A phenylalanine, flanked by methionine and leucine side chains, marks a helix near the C-terminus of the target, ribosome-binding factor A from Bacteroidota. The binding site runs from there past a pair of aspartates to neighbouring strands, and the binder is a 65-residue minibinder with two helices.

Target sequence: MESKRQQKVARQLQKDLSEIFQRELPHAFNGAFITVTNVRVSPDLGIARVYLSFLAAKNKQLLLEAVEEKGRSIRQLLGERVRHQLRIVPDLQFYIDDTAEYADKMDKLFAGLVIPPATDDDKE

Starting binder: MSRYERYQREFEEAKQEIKDRMYRNYGGDIDDEDAYSNDYARRQRRYFKRYFDRFERRLERLAAQ

Computed backbone of the complex, before any changes:
Amino acid sequence: MESKRQQKVARQLQKDLSEIFQRELPHAFNGAFITVTNVRVSPDLGIARVYLSFLAAKNKQLLLEAVEEKGRSIRQLLGERVRHQLRIVPDLQFYIDDTAEYADKMDKLFAGLVIPPATDDDKE
Amino acid sequence: MSRYERYQREFEEAKQEIKDRMYRNYGGDIDDEDAYSNDYARRQRRYFKRYFDRFERRLERLAAQ
Repeated sequence: MESKRQQKVARQLQKDLSEIFQRELPHAFNGAFITVTNVRVSPDLGIARVYLSFLAAKNKQLLLEAVEEKGRSIRQLLGERVRHQLRIVPDLQFYIDDTAEYADKMDKLFAGLVIPPATDDDKE
Repeated sequence: MSRYERYQREFEEAKQEIKDRMYRNYGGDIDDEDAYSNDYARRQRRYFKRYFDRFERRLERLAAQ
């Protein structure tokens, strides 16, 4: 279980990295919409695991590799944002978060179920 | 295998895959409301818990017929 300090740092990093992807690198990834879905930090705060969702992307592995190729630049931009709050800037590790794809799987399962007449269970 | 039983099995498999992903990516048990500290993860948890509950209720109603 992560400490309170790890959680606080992780929330700050998630915010800063989201802004970096949206504002400072908007064209770097061929118009792909990149969401930072979570950040998890090591207990010593030296490593940050960064989880990314790539919407409307045909080849998410290639996009991940492109992000990794810019990892030094991303870390430098992060350092400029956090230098007054953190003693060290963590090394970044990037991972694909494919959880949203399973939302579509649940919708398809739900749509394929033969059910009794309508109840208070709506289609949100 | 009936269509109902096939869907029940597919639902349980999808549910387990989602639980594993929620744990891997966000570090928490999806059944614990307080397990997730960030807003994105909490929204994903609420989204999937709602679908699990609805799907289970519909399956229970279908099975009771």

All structures and binding effects described here are computed predictions, and none is an experimental result.

## Mutant 1: R61→E

Reversing the charge in binder helix 2 with R61→E has a neutral predicted effect. Neither side chain makes lasting contact with the target, which probably explains the indifference. The starting binder remains the working design.

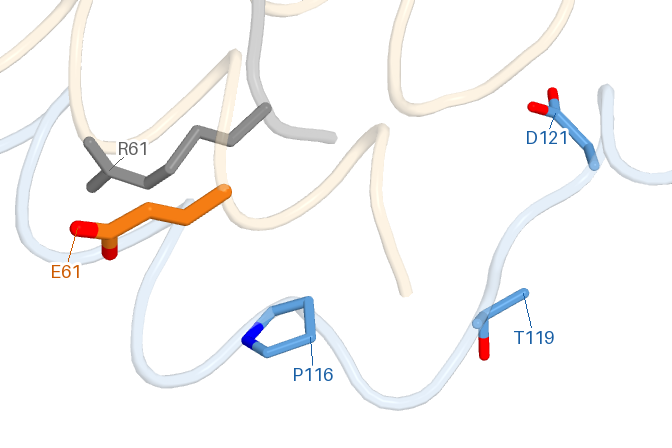
R61→E, with the old side chain in gray, the new one in orange, and target P116, T119 and D121 in blue. The close-ups each come from a single predicted structure, whose polar contacts are dashed; only those that persist from model to model count as bonds in the text.

## Mutant 2: A14→R, E17→K, F52→Y

The predicted effect of A14→R, E17→K and F52→Y is strongly negative. In the working design, A14 touches target K105, E17 forms a salt bridge with it, and F52 rests on target M106. Added positive charge beside that lysine could be repulsive, but the mutant cannot be placed reliably and no mutation is isolated.

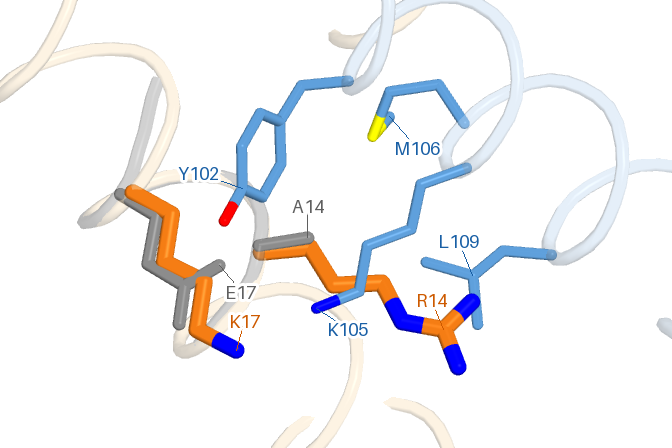
A14→R and E17→K, overlaid on the earlier pose, near target Y102, K105 and M106.

## Mutant 3: Q8→L, R58→L

Together, Q8→L and R58→L are predicted to be neutral and are not kept. Binder position 8 stays out of the interface. Leucine at 58 holds target L113 but gives up the arginine's contacts with F110 and I115, perhaps offset by binder Y51 reaching F110.

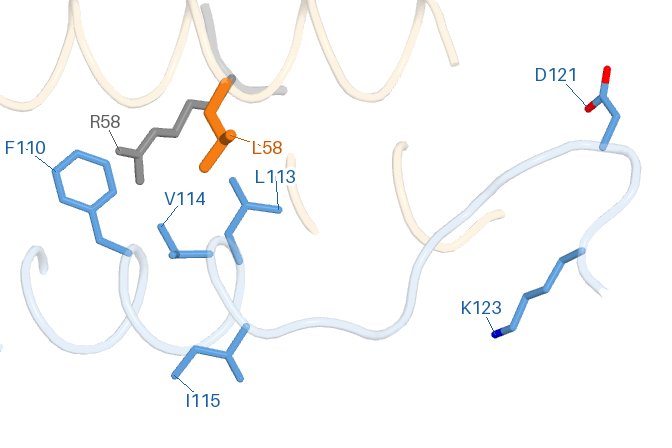
R58→L beside target F110, L113 and I115.

## Mutant 4: Y26→F, N38→F, R50→N

For Y26→F, N38→F and R50→N, the predicted effect is negative. Binder Y26 normally hydrogen-bonds to target D97, and binder N38 to the target's own N38, while R50 has no regular partner. Phenylalanine side chains can make neither bond, a plausible cause, although the mutant's placement is uncertain.

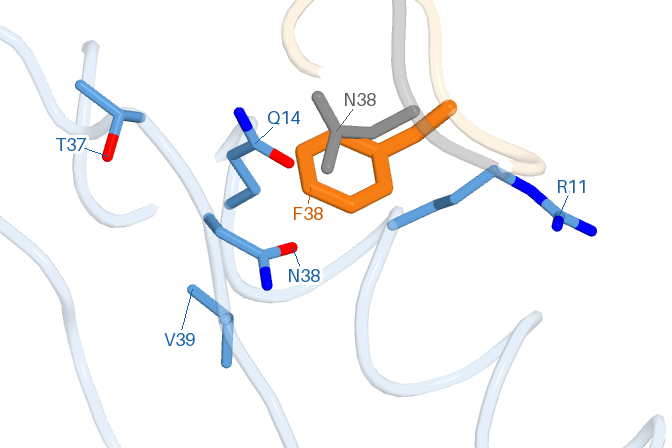
N38→F, overlaid on the earlier pose, near target Q14, T37 and N38.

## Mutant 5: N38→R

Alone, the binder loop mutation N38→R has a negative predicted effect. The asparagine lies against target Q14 while bonding to target N38, and no dependable arrangement emerges for the arginine. As both replacements tried are larger, a compact polar side chain may fit best.

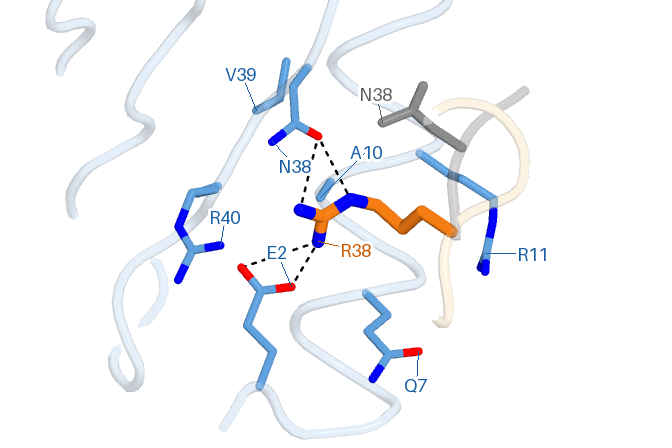
N38→R near target R11, N38 and R40.

## Mutant 6: N25→H, Y26→R, Y40→H

Combining N25→H, Y26→R and Y40→H gives a strongly negative predicted effect. The original residues cover the target's strands: N25 and Y26 contact target N38 and hydrogen-bond to nearby D97, and Y40 lies across T35 and T37. The mutant has no well-defined binding mode, so the loss cannot be apportioned.

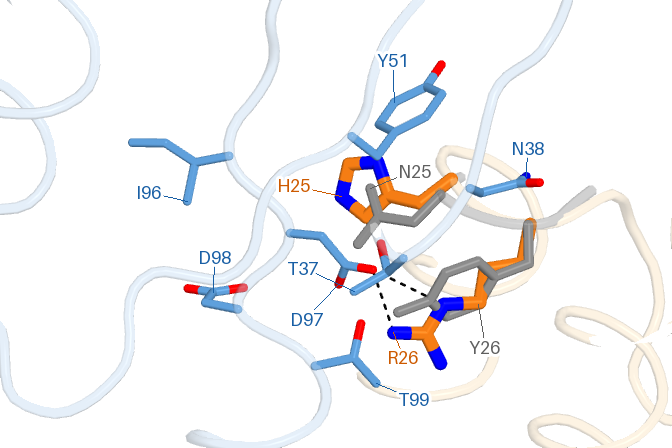
N25→H and Y26→R near target T37, N38, Y51 and D97.

## Mutant 7: R21→H, R61→K, L62→F

With R21→H, R61→K and L62→F, the prediction is sharply negative. Binder R21 ordinarily forms a salt bridge with target D98 and a hydrogen bond with Y102, while binder L62 touches target L113. A shorter, mostly uncharged histidine probably cannot keep the bridge, though the mutant complex is too uncertain to confirm this.

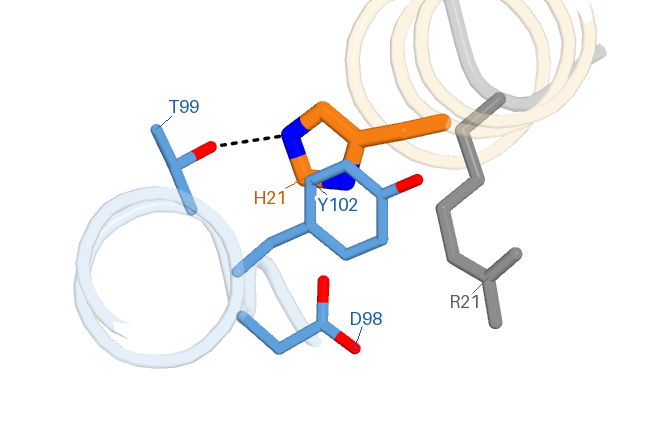
R21→H beside target D98, T99 and Y102.

## Mutant 8: F55→I

F55→I, in binder helix 2, has a positive predicted effect. Isoleucine keeps the ring's contact with target F110 and releases L109. In helix 1, binder Y7 and F11 now reach F110, and A14 shifts from target K105 to M106. The smaller side chain may let that helix settle onto the hydrophobic patch. This becomes the working design.

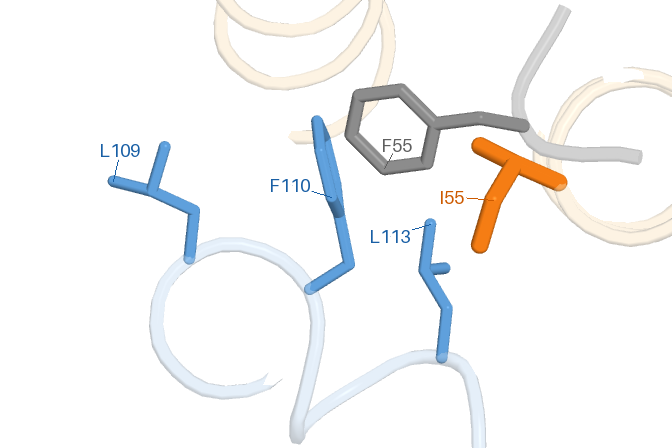
F55→I beside target L109, F110 and L113.

## Mutant 9: R6→Y, Y23→R, Y51→K

The predicted effect is positive for R6→Y, Y23→R and Y51→K. Binder Y6 gains a contact with target L109, and position 23 remains unengaged. Binder K51 trades the tyrosine's packing and hydrogen bonds for a salt bridge with target D107. Either new interaction could contribute, and all three mutations enter the working design.

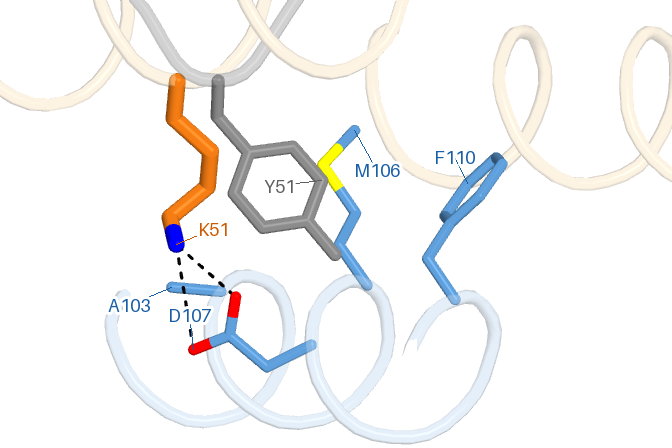
Y51→K near target M106, D107 and F110.

## Mutant 10: Q44→L

In binder helix 2, Q44→L has a strongly negative predicted effect. Unlike the glutamine, leucine rests against target T99 and A100, but elsewhere binder R24 loses its salt bridge to target D98. Accommodating the leucine may disturb the wider fit, though the contacts do not clearly explain so large a drop.

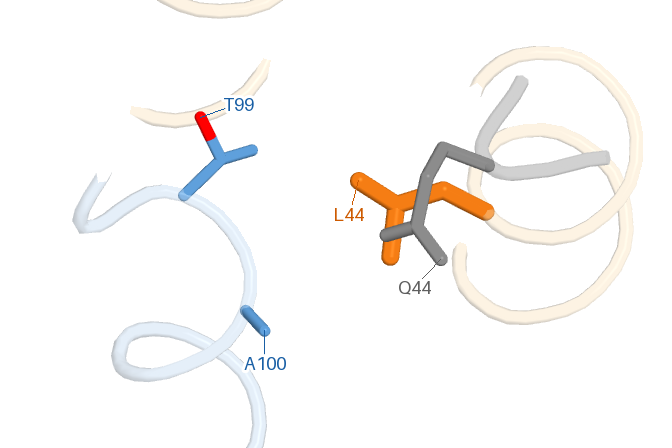
Q44→L beside target T99 and A100.

## Mutant 11: E10→D

Shortening a helix 1 side chain with E10→D gives a negative predicted effect. Glutamate lies along target L109, whereas aspartate only grazes L109 and F110. Binder Y7 also loses L109, and A14 loses target M106. With charge unchanged, the missing methylene is the likely cause.

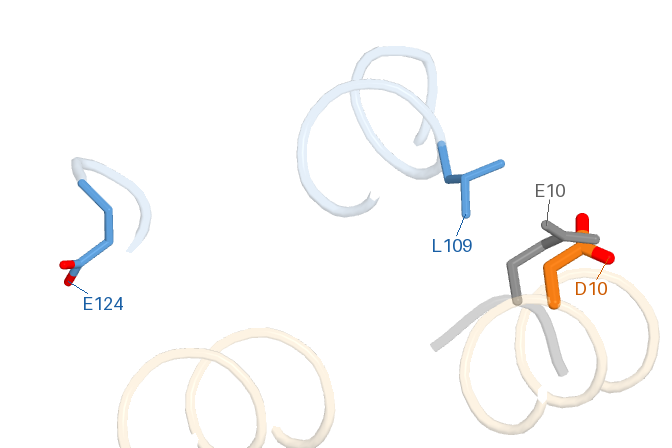
E10→D with target L109 and E124.

## Mutant 12: Y7→F, A14→M, K15→M

The helix 1 mutations Y7→F, A14→M and K15→M leave the prediction essentially unchanged. Binder F7 keeps the tyrosine's partners, M14 extends to target K105 and L109, and position 15 still only brushes M106. Lost bonds from binder R24 and Y26 to target D98 and D97 may cancel the added packing. The mutations are not kept.

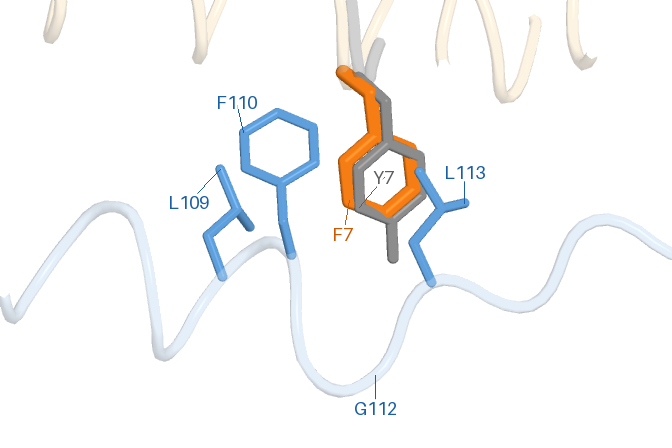
Y7→F beside target L109, F110 and L113.

## Mutant 13: Y7→F, R58→M

Pairing Y7→F with R58→M has a negative predicted effect. Binder F7 loses target L109. In the current working design, R58 hydrogen-bonds to the backbone of target F110 and L113, whereas methionine only touches I115. Those bonds may matter, but leucine at 58 is tolerated in mutant 3, so any such need seems to depend on context.

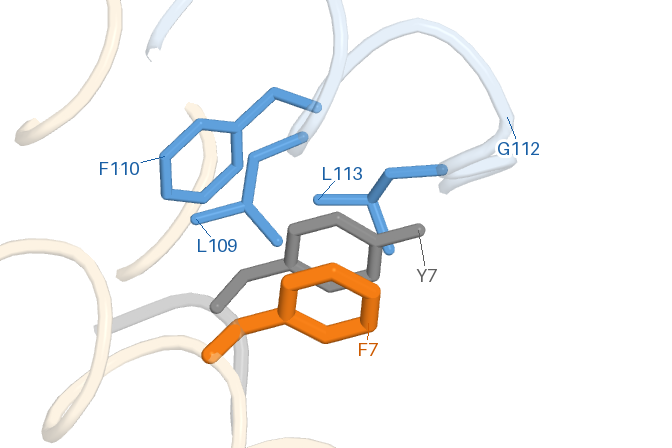
Y7→F near target L109, F110, G112 and L113.

## Mutant 14: R24→H, L62→F

The predicted effect of R24→H with L62→F is negative. Binder H24 gives up the arginine's salt bridge to target D98 and merely skims target R40 and Y51. Position 62 contacts target L113 either way, making the lost charge pair the likelier explanation, although neither mutation is tested alone.

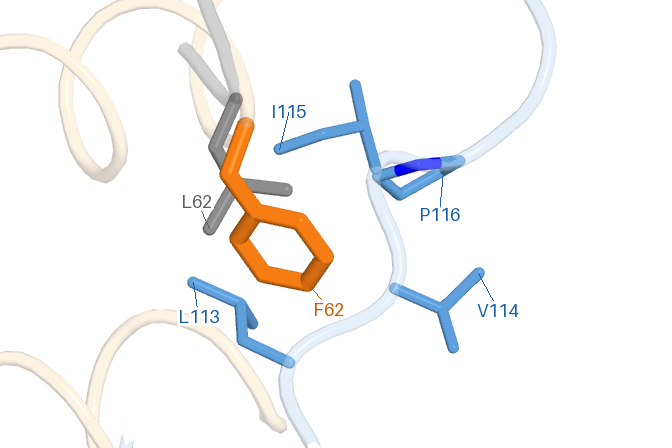
L62→F beside target L113, I115 and P116.

## Mutant 15: R3→E, N25→R

R3→E and N25→R produce a large negative predicted effect. They alter opposite ends of helix 1, where binder R3 hydrogen-bonds to the backbone of target V114 and binder N25 to target D97. Without a trustworthy model of the mutant complex, either could be responsible.

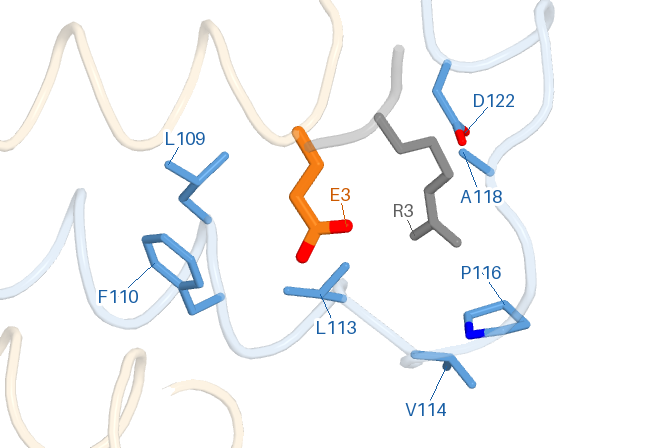
R3→E, overlaid on the earlier pose, near target L113, V114 and P116.

## Mutant 16: N25→R

By itself, N25→R has a strongly negative predicted effect, so it could account for the previous result. Arginine keeps the backbone bond to target N38 and replaces the asparagine's hydrogen bond to D97 with salt bridges to D97 and D98. Binder R24, however, loses its own bridge to D98. The adjacent arginines may compete, and the longer side chain may suit this spot poorly.

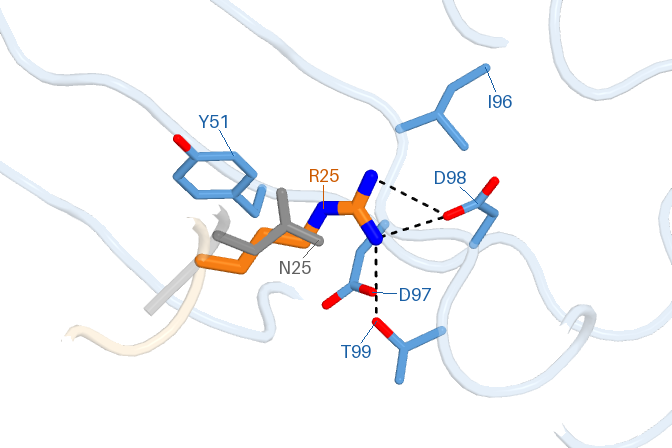
N25→R beside target Y51, D97 and D98.

## Mutant 17: Q44→L, F48→I

For Q44→L with F48→I, the predicted effect is strongly positive. Binder L44 again gains target T99 and A100, while I48, a helical turn away, makes only glancing contact with T99 and A103, the phenylalanine's partners. Binder I18 now reaches A103, M22 reaches T99, and the R24 backbone bonds to target R40.

Only F48→I separates this from mutant 10, so removing the ring may make room for the leucine and let helix 1 approach. Its effect without L44 is untested. Both mutations are kept.

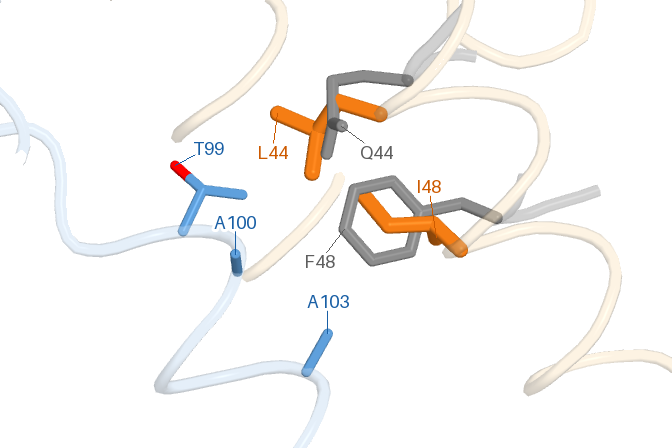
F48→I and Q44→L beside target T99, A100 and A103.

## What the predictions favor

Mutant 17 is the best design overall and is predicted to be far better than the start. It carries R6→Y, Y23→R, Q44→L, F48→I, Y51→K and F55→I.

Final binder: MSRYEYYQREFEEAKQEIKDRMRRNYGGDIDDEDAYSNDYARRLRRYIKRKFDRIERRLERLAAQ

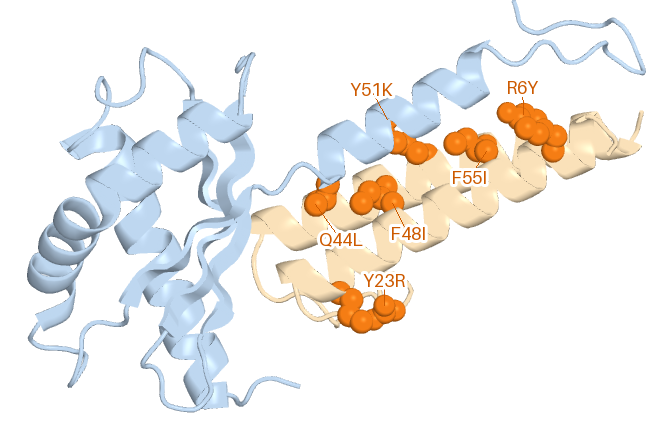
The final complex, with the target in pale blue, the binder in pale orange, and side chains that differ from the start as orange spheres.

The predictions favor a hydrophobic face over target Y102, M106 and F110, supplied by binder Y7, F11, I18, F52 and I55. Bigger is not always better here: isoleucine outperforms phenylalanine at 55, and leucine at 44 is favored beside I48 but disfavored beside F48.

Around that face, the favored design matches the target's polar groups. Binder N25 and Y26 hydrogen-bond to target D97, a compact N38 meets target N38, and Y40 covers target T35 and T37. Positive side chains at binder 21, 51 and 54 pair with target D98, D104 and D107, while R3 and R58 bond to the backbone near the target's C-terminus.

The predictions argue against arginine at binder 25 or 38 and against shortening E10. Less certainly, because these changes come in combinations, they also advise against replacing R21 or R24 with histidine and against placing positive charge opposite target K105.